# A minibinder for a PIN domain-containing protein

The target was a PIN domain-containing protein from Euryarchaeota.

Target sequence: MNLFIDSVVWIGAKLKNDQWHEASVKIINKFIKRDIKKVYVTDHIILESVNFILRKGGFDAALEMLNIFENHDRIEKINIDEITFARASTIFSKYPGLSITDASTVAVMEELGIKKVYSFDKGFDMIDWVVRLK

Starting minibinder: QTRREQVKQAYEELMKLLEELEKELKEAEEEGGDDDDEKKKEILSQMSDIYWAALGAEALLKDDDDQ

A model of the two together, with the target as the first chain:
Amino acid sequence: MNLFIDSVVWIGAKLKNDQWHEASVKIINKFIKRDIKKVYVTDHIILESVNFILRKGGFDAALEMLNIFENHDRIEKINIDEITFARASTIFSKYPGLSITDASTVAVMEELGIKKVYSFDKGFDMIDWVVRLK
Amino acid sequence: QTRREQVKQAYEELMKLLEELEKELKEAEEEGGDDDDEKKKEILSQMSDIYWAALGAEALLKDDDDQ
């Protein structure tokens, strides 16, 4: 089963005081148990996750998260190119309340034919073909 | 024999601990009540430490033959 895990889940899983920590732990537990065998992230998700964790959780936490993103074979990393970012910009303009990171996720999901994303951001619900999991 | 074998053994032990903690979490959730919030937070914190270690171990293995 192919799906994205959004930055809010990675952040919530890493930061024990995050409001989403419990829900995020349960999602990441499905991934570590291989109930979810492979997940996708964009370079935008990586940047947002690591930078937020750096600010709120400190350098060691951020470095650990970055090392996992870079080295874990079951985390597929997708680079956003110019064409995909142009699409993301259009999506961002169309759906008030989406972040540019979320819009870029939708653009990549559309390109790859992936419909499912774990996220606590309700903005994804505005897009009828996207299945937001939590 | 090797560092890879040691990491694989450590990963397997971490996964067993995680299974035990998951069972404890389910039991705490079934008991309910406000007093169990602190117990659930402790279990979740321990699970977090274990699965970050397990993810790190899995990343070191990279070439997972079980794909």

All structures here were modelled, and every verdict on binding is a prediction drawn from them, not a measurement.

## Along the binder's second helix

The first trial changed the binder's aspartate 49 to glutamine and lysine 62 to asparagine, giving a poorer predicted binder. Asp49 had formed a salt bridge with target Lys16, whereas neutral Gln49 found no stable partner. Asn62 still met target Asp73 but no longer reached Asn71. Either loss could have mattered.

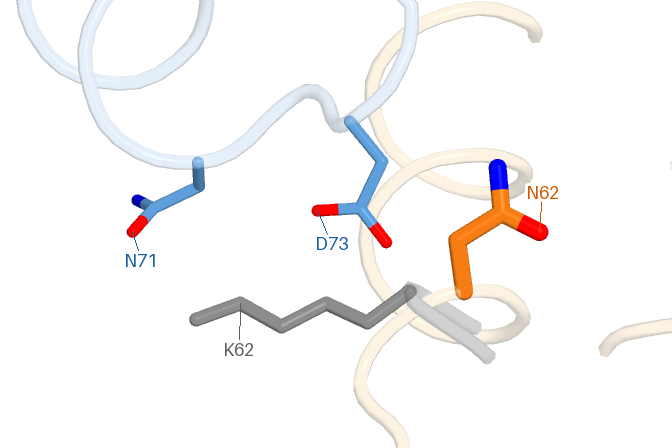
Lysine 62 to asparagine beside target Asn71 and Asp73, with the old side chain gray, the new one orange and target residues blue. Only one of the repeated predictions is pictured each time, with dashes for its possible hydrogen bonds; the discussion ignores those that don't recur across predictions.

Changing tyrosine 11 to glutamate and lysine 62 to arginine also made a poorer predicted binder than the start. On the first helix, Glu11 lost the tyrosine's faint contact with target Ile32 and Arg34. Arg62 preserved the positive charge and the contact with target Asp73, but let go of Asn71.

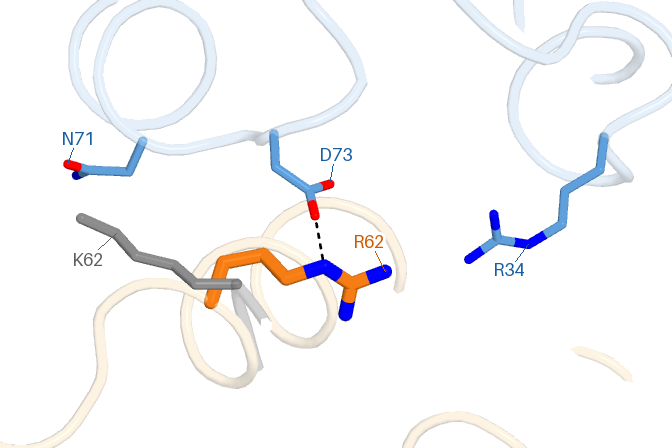
Lysine 62 to arginine, with target Arg34, Asn71 and Asp73.

Serine 45 to glycine, with alanine 54 to isoleucine, produced a far better predicted binder. Gly45 gave up a hydrogen bond to target Lys16, while Ile54 set a larger hydrophobic side chain against target Ile32. Binder Tyr51 also traded its hydrogen bond to the target's Ala13 backbone for bonds to the Val25 backbone and Asn29. A snugger fit around Ile32 may have helped, although neither change was tested alone. Both were carried forward.

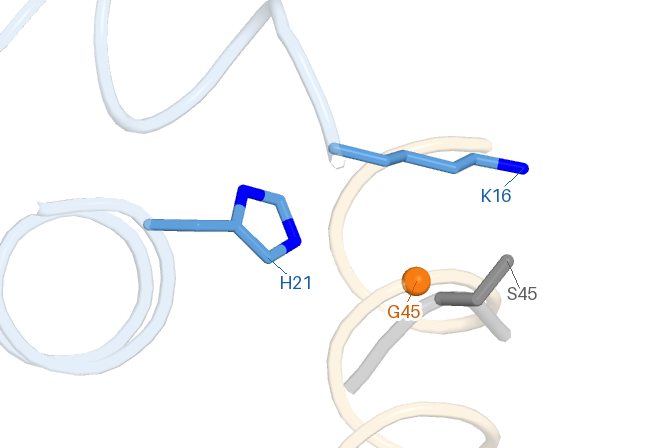
Serine 45 to glycine, with target Lys16 and His21.

Against this new best design, glutamate 58 to proline and alanine 59 to valine gave a far poorer predicted binder. Glu58 had formed salt bridges with target Arg34 and Arg74 and a hydrogen bond with His72. Proline kept none of these, and it also tends to disrupt helices. Val59 lost the alanine's contact with target Asn71 and only grazed Asp73.

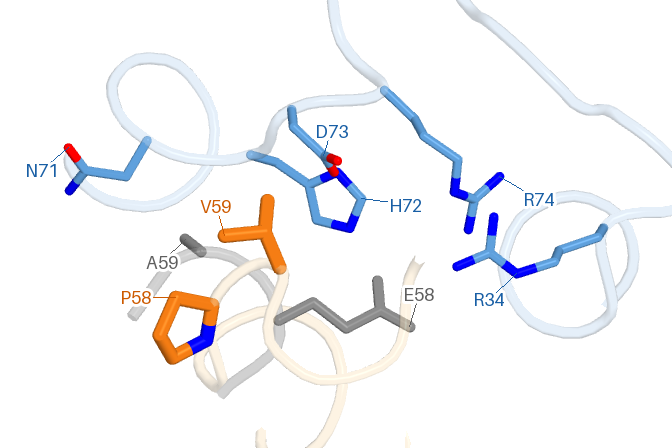
Glutamate 58 to proline and alanine 59 to valine, with target Arg34, Asn71, His72 and Arg74.

The next trial, leucine 44 to tyrosine and leucine 55 to isoleucine, yielded a much poorer predicted binder. Tyr44 added target Lys26 to its contacts, and Ile55 kept target Phe31, Ile32, Ile68 and His72, so the local contacts do not explain the drop. Isoleucine branches close to the backbone and may have fitted less comfortably. Farther away, binder Glu22 lost its hydrogen bond to target Asn29.

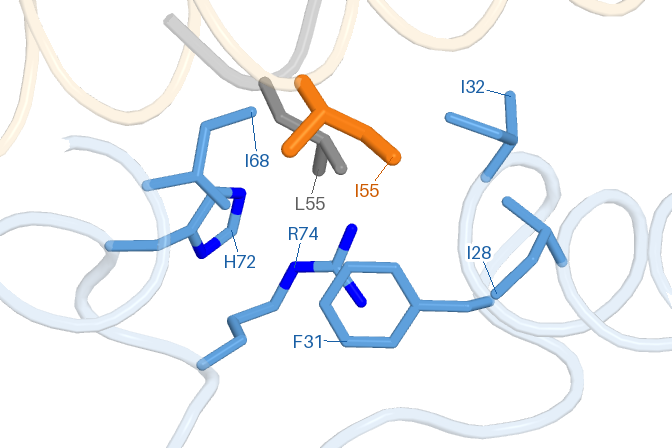
Leucine 55 to isoleucine among target Phe31, Ile32, Ile68 and His72.

With serine 48 changed to tryptophan and glutamate 58 to leucine, the design was a far poorer predicted binder. It could not be placed reliably on the target, so its new contacts are unknown. Ser48 had hydrogen-bonded to the backbone of target Ala13, where a bulky ring may not fit, and leucine could not replace the salt bridges of Glu58.

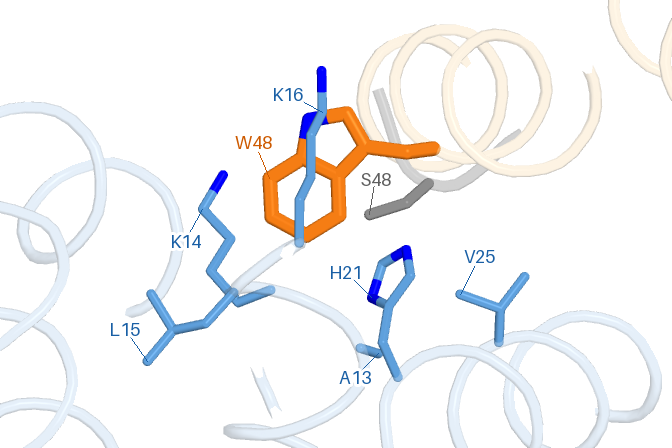
Serine 48 to tryptophan, with target Ala13, Lys14, His21 and Val25.

Glutamate 19 to aspartate and serine 48 to lysine likewise made a far poorer predicted binder, again with no dependable model of the complex. Glu19 had only brushed target Lys33. The likelier problem was replacing the small Ser48 with a long, positive side chain near target Lys14.

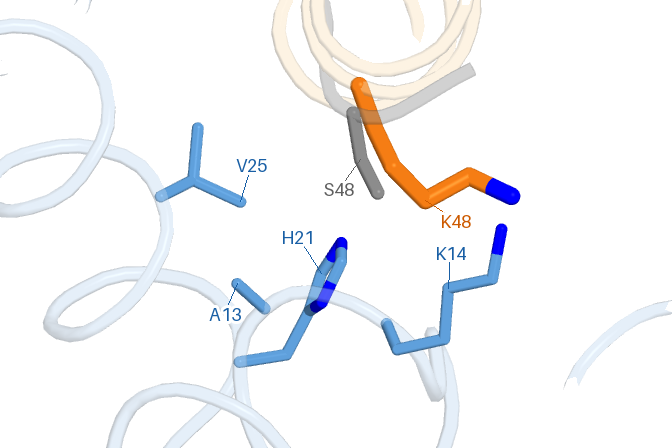
Serine 48 to lysine, with target Ala13, Lys14, His21 and Val25.

A much poorer predicted binder came from changing glycine 45 to histidine and aspartate 63 to serine. His45 rested against target Lys16, which glycine had hardly reached, while position 63 had no lasting contact before or after. Binder Met47 shifted from target Val25 to Asn29, suggesting that the added bulk nudged the helix.

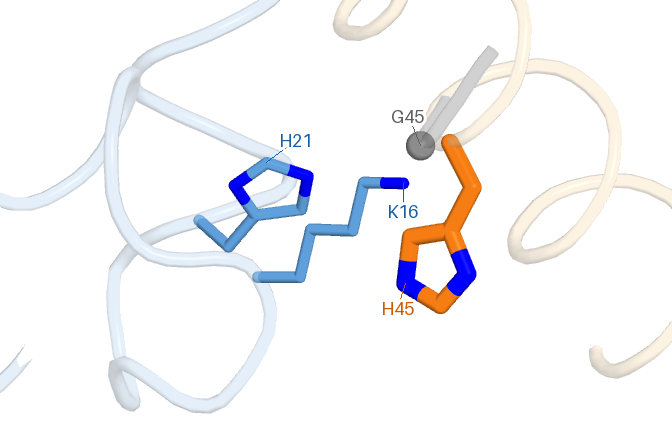
Glycine 45 to histidine, with target Lys16 and His21.

## Charged positions on both helices

Glutamate 22 to alanine, together with lysine 62 to histidine, left a far poorer predicted binder. The binder's Glu22 had made a hydrogen bond to target Asn29 and a salt bridge to Lys33, and alanine could make neither. His62 gained a hydrogen bond to target Asp73, which apparently did not compensate.

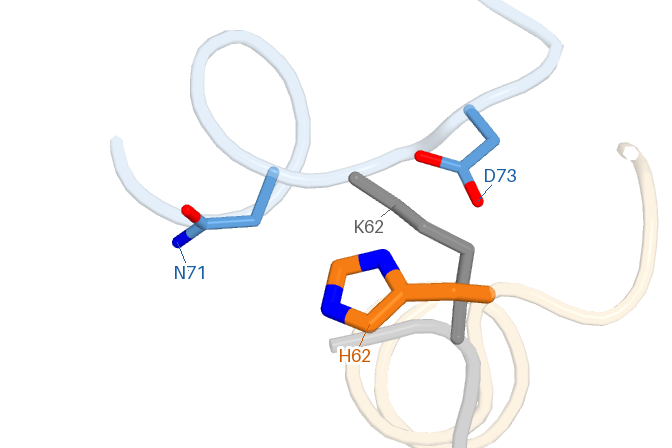
Lysine 62 to histidine, with target Asn71 and Asp73.

When glutamate 58 was changed to leucine and lysine 62 to arginine, the result was a far poorer predicted binder. Its position on the target was uncertain. Arginine retained the positive charge that had sat beside target Asp73, so losing the acid facing target Arg34 and Arg74 was the more plausible cause.

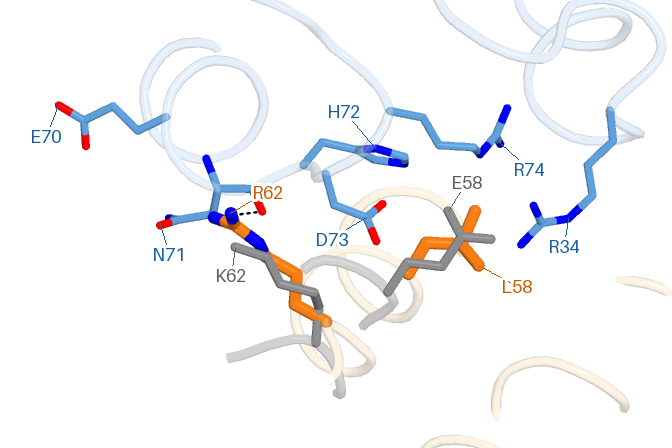
Lysine 62 to arginine and glutamate 58 to leucine, with target Arg34, His72, Asp73 and Arg74.

Changing glutamate 19 to isoleucine and glutamate 29 to histidine gave a much poorer predicted binder. Neither new side chain stayed in contact with the target. Binder Glu29 had sat near the like-charged target Glu22 but also formed a salt bridge with Lys26, so relieving the repulsion cost an attraction. Binder Leu44 and Met47 also came away from target Val25.

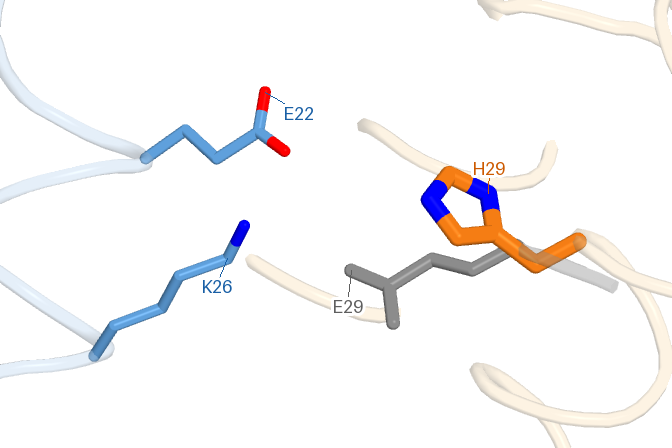
Glutamate 29 to histidine, with target Glu22 and Lys26.

Leucine 44 to phenylalanine with glutamate 58 to arginine was also a far poorer predicted binder, and no trustworthy placement emerged. Leu44 had lain against target Glu22 and Val25. At position 58, a positive charge replaced the partner of two target arginines, probably turning attraction into repulsion.

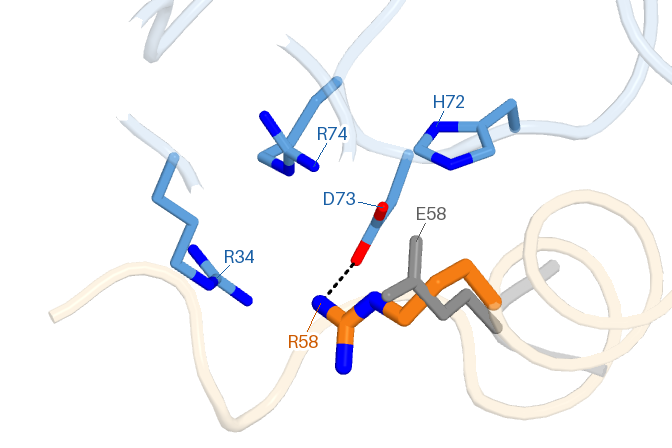
Glutamate 58 to arginine, with target Arg34, His72, Asp73 and Arg74.

Leucine 18 to isoleucine and glutamate 22 to aspartate resulted in a much poorer predicted binder. Leu18 had nestled against target Ile32, which Ile18 only skimmed. Asp22 kept the hydrogen bond to target Asn29 and the salt bridge to Lys33, but no longer lay along that lysine. Side-chain shape and reach therefore seemed to matter even with charge conserved.

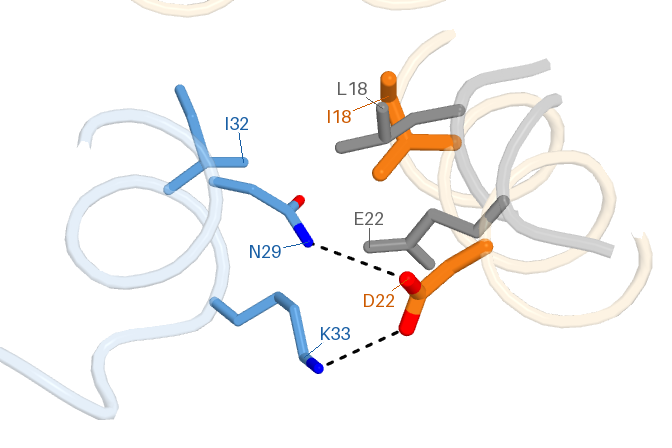
Glutamate 22 to aspartate and leucine 18 to isoleucine, with target Asn29, Ile32 and Lys33.

## Around target Val25 and out to the rim

Lysine 41 to histidine and tyrosine 51 to glutamine made a better predicted binder. Lys41 had no stable partner, whereas His41 hydrogen-bonded to the backbone of target Lys16. Gln51 kept the tyrosine's hydrogen bonds to the target's Val25 backbone and Asn29 and still met Ile28 and Ile32, so a smaller amide did much of the same job. Binder Glu19 also gained a salt bridge to target Lys33. The credit cannot be divided, and both changes joined the best design so far.

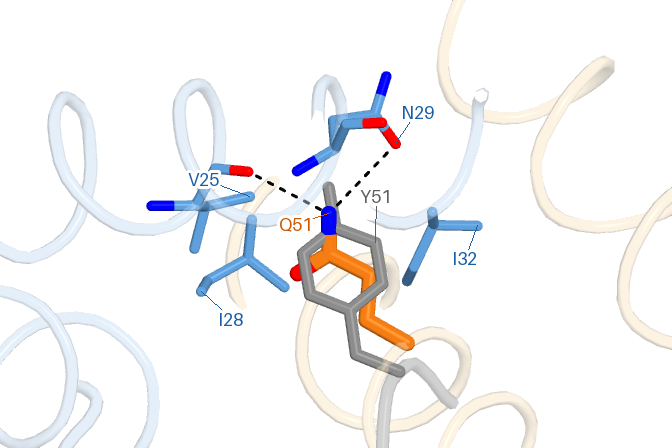
Tyrosine 51 to glutamine, with target Val25, Ile28, Asn29 and Ile32.

On that background, glutamate 19 to aspartate and leucine 44 to phenylalanine gave a comparable predicted binder and were not kept. Asp19 preserved the salt bridge to target Lys33. Phe44 reached target Lys26 as well as Glu22 and Val25, while binder Lys40 lost its salt bridge to target Glu22. This tolerance suggests that their earlier companions, Lys48 and Arg58, caused those large drops, although the background differed.

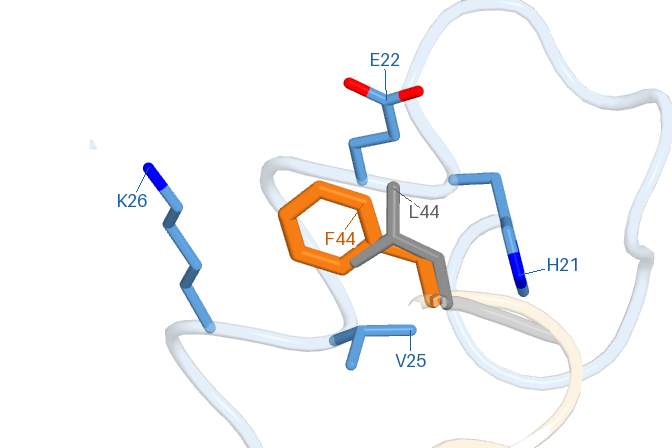
Leucine 44 to phenylalanine, with target His21, Glu22, Val25 and Lys26.

Changing lysine 8 to glutamine and lysine 62 to asparagine left predicted binding about the same, and the best design so far stood. Position 8 had no lasting target contact in either form, and Asn62 added a hydrogen bond to its contact with target Asp73. This hints that the first trial suffered mainly from losing binder Asp49.

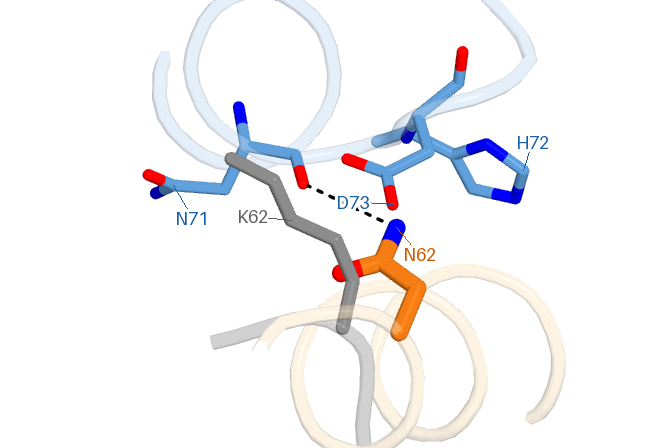
Lysine 62 to asparagine, with target Asn71, His72 and Asp73.

## The whole interface

The best design overall combined serine 45 to glycine, alanine 54 to isoleucine, lysine 41 to histidine and tyrosine 51 to glutamine. It was a far better predicted binder than the start, with a confidently modelled interface.

Final sequence: QTRREQVKQAYEELMKLLEELEKELKEAEEEGGDDDDEKKHEILGQMSDIQWAILGAEALLKDDDDQ

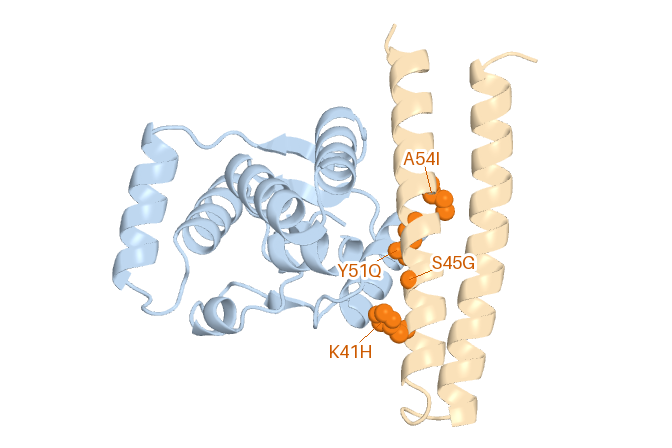
The final complex, with the target pale blue, the binder pale orange and side chains that differ from the start as orange spheres.

The predictions favored a hydrophobic centre, with binder Met15, Ile54 and Leu55 around target Ile32, and binder Leu44 and Met47 on target Val25. Binder Trp52, never varied, lay against target Met65 and Ile68. Around this centre they favored acids facing the target's basic residues: binder Glu58 with target Arg74, Glu22 with Lys33, Glu29 with Lys26 and Asp49 with Lys16. They also favored small side chains at binder positions 45 and 48, and hydrogen-bond donors at 41 and 51 that reached the target's backbone.

The changes to avoid, as inferred from paired trials, were removing those acids, shortening binder Glu22, adding bulk at 45 or 48, and replacing leucine with isoleucine at 18 or 55.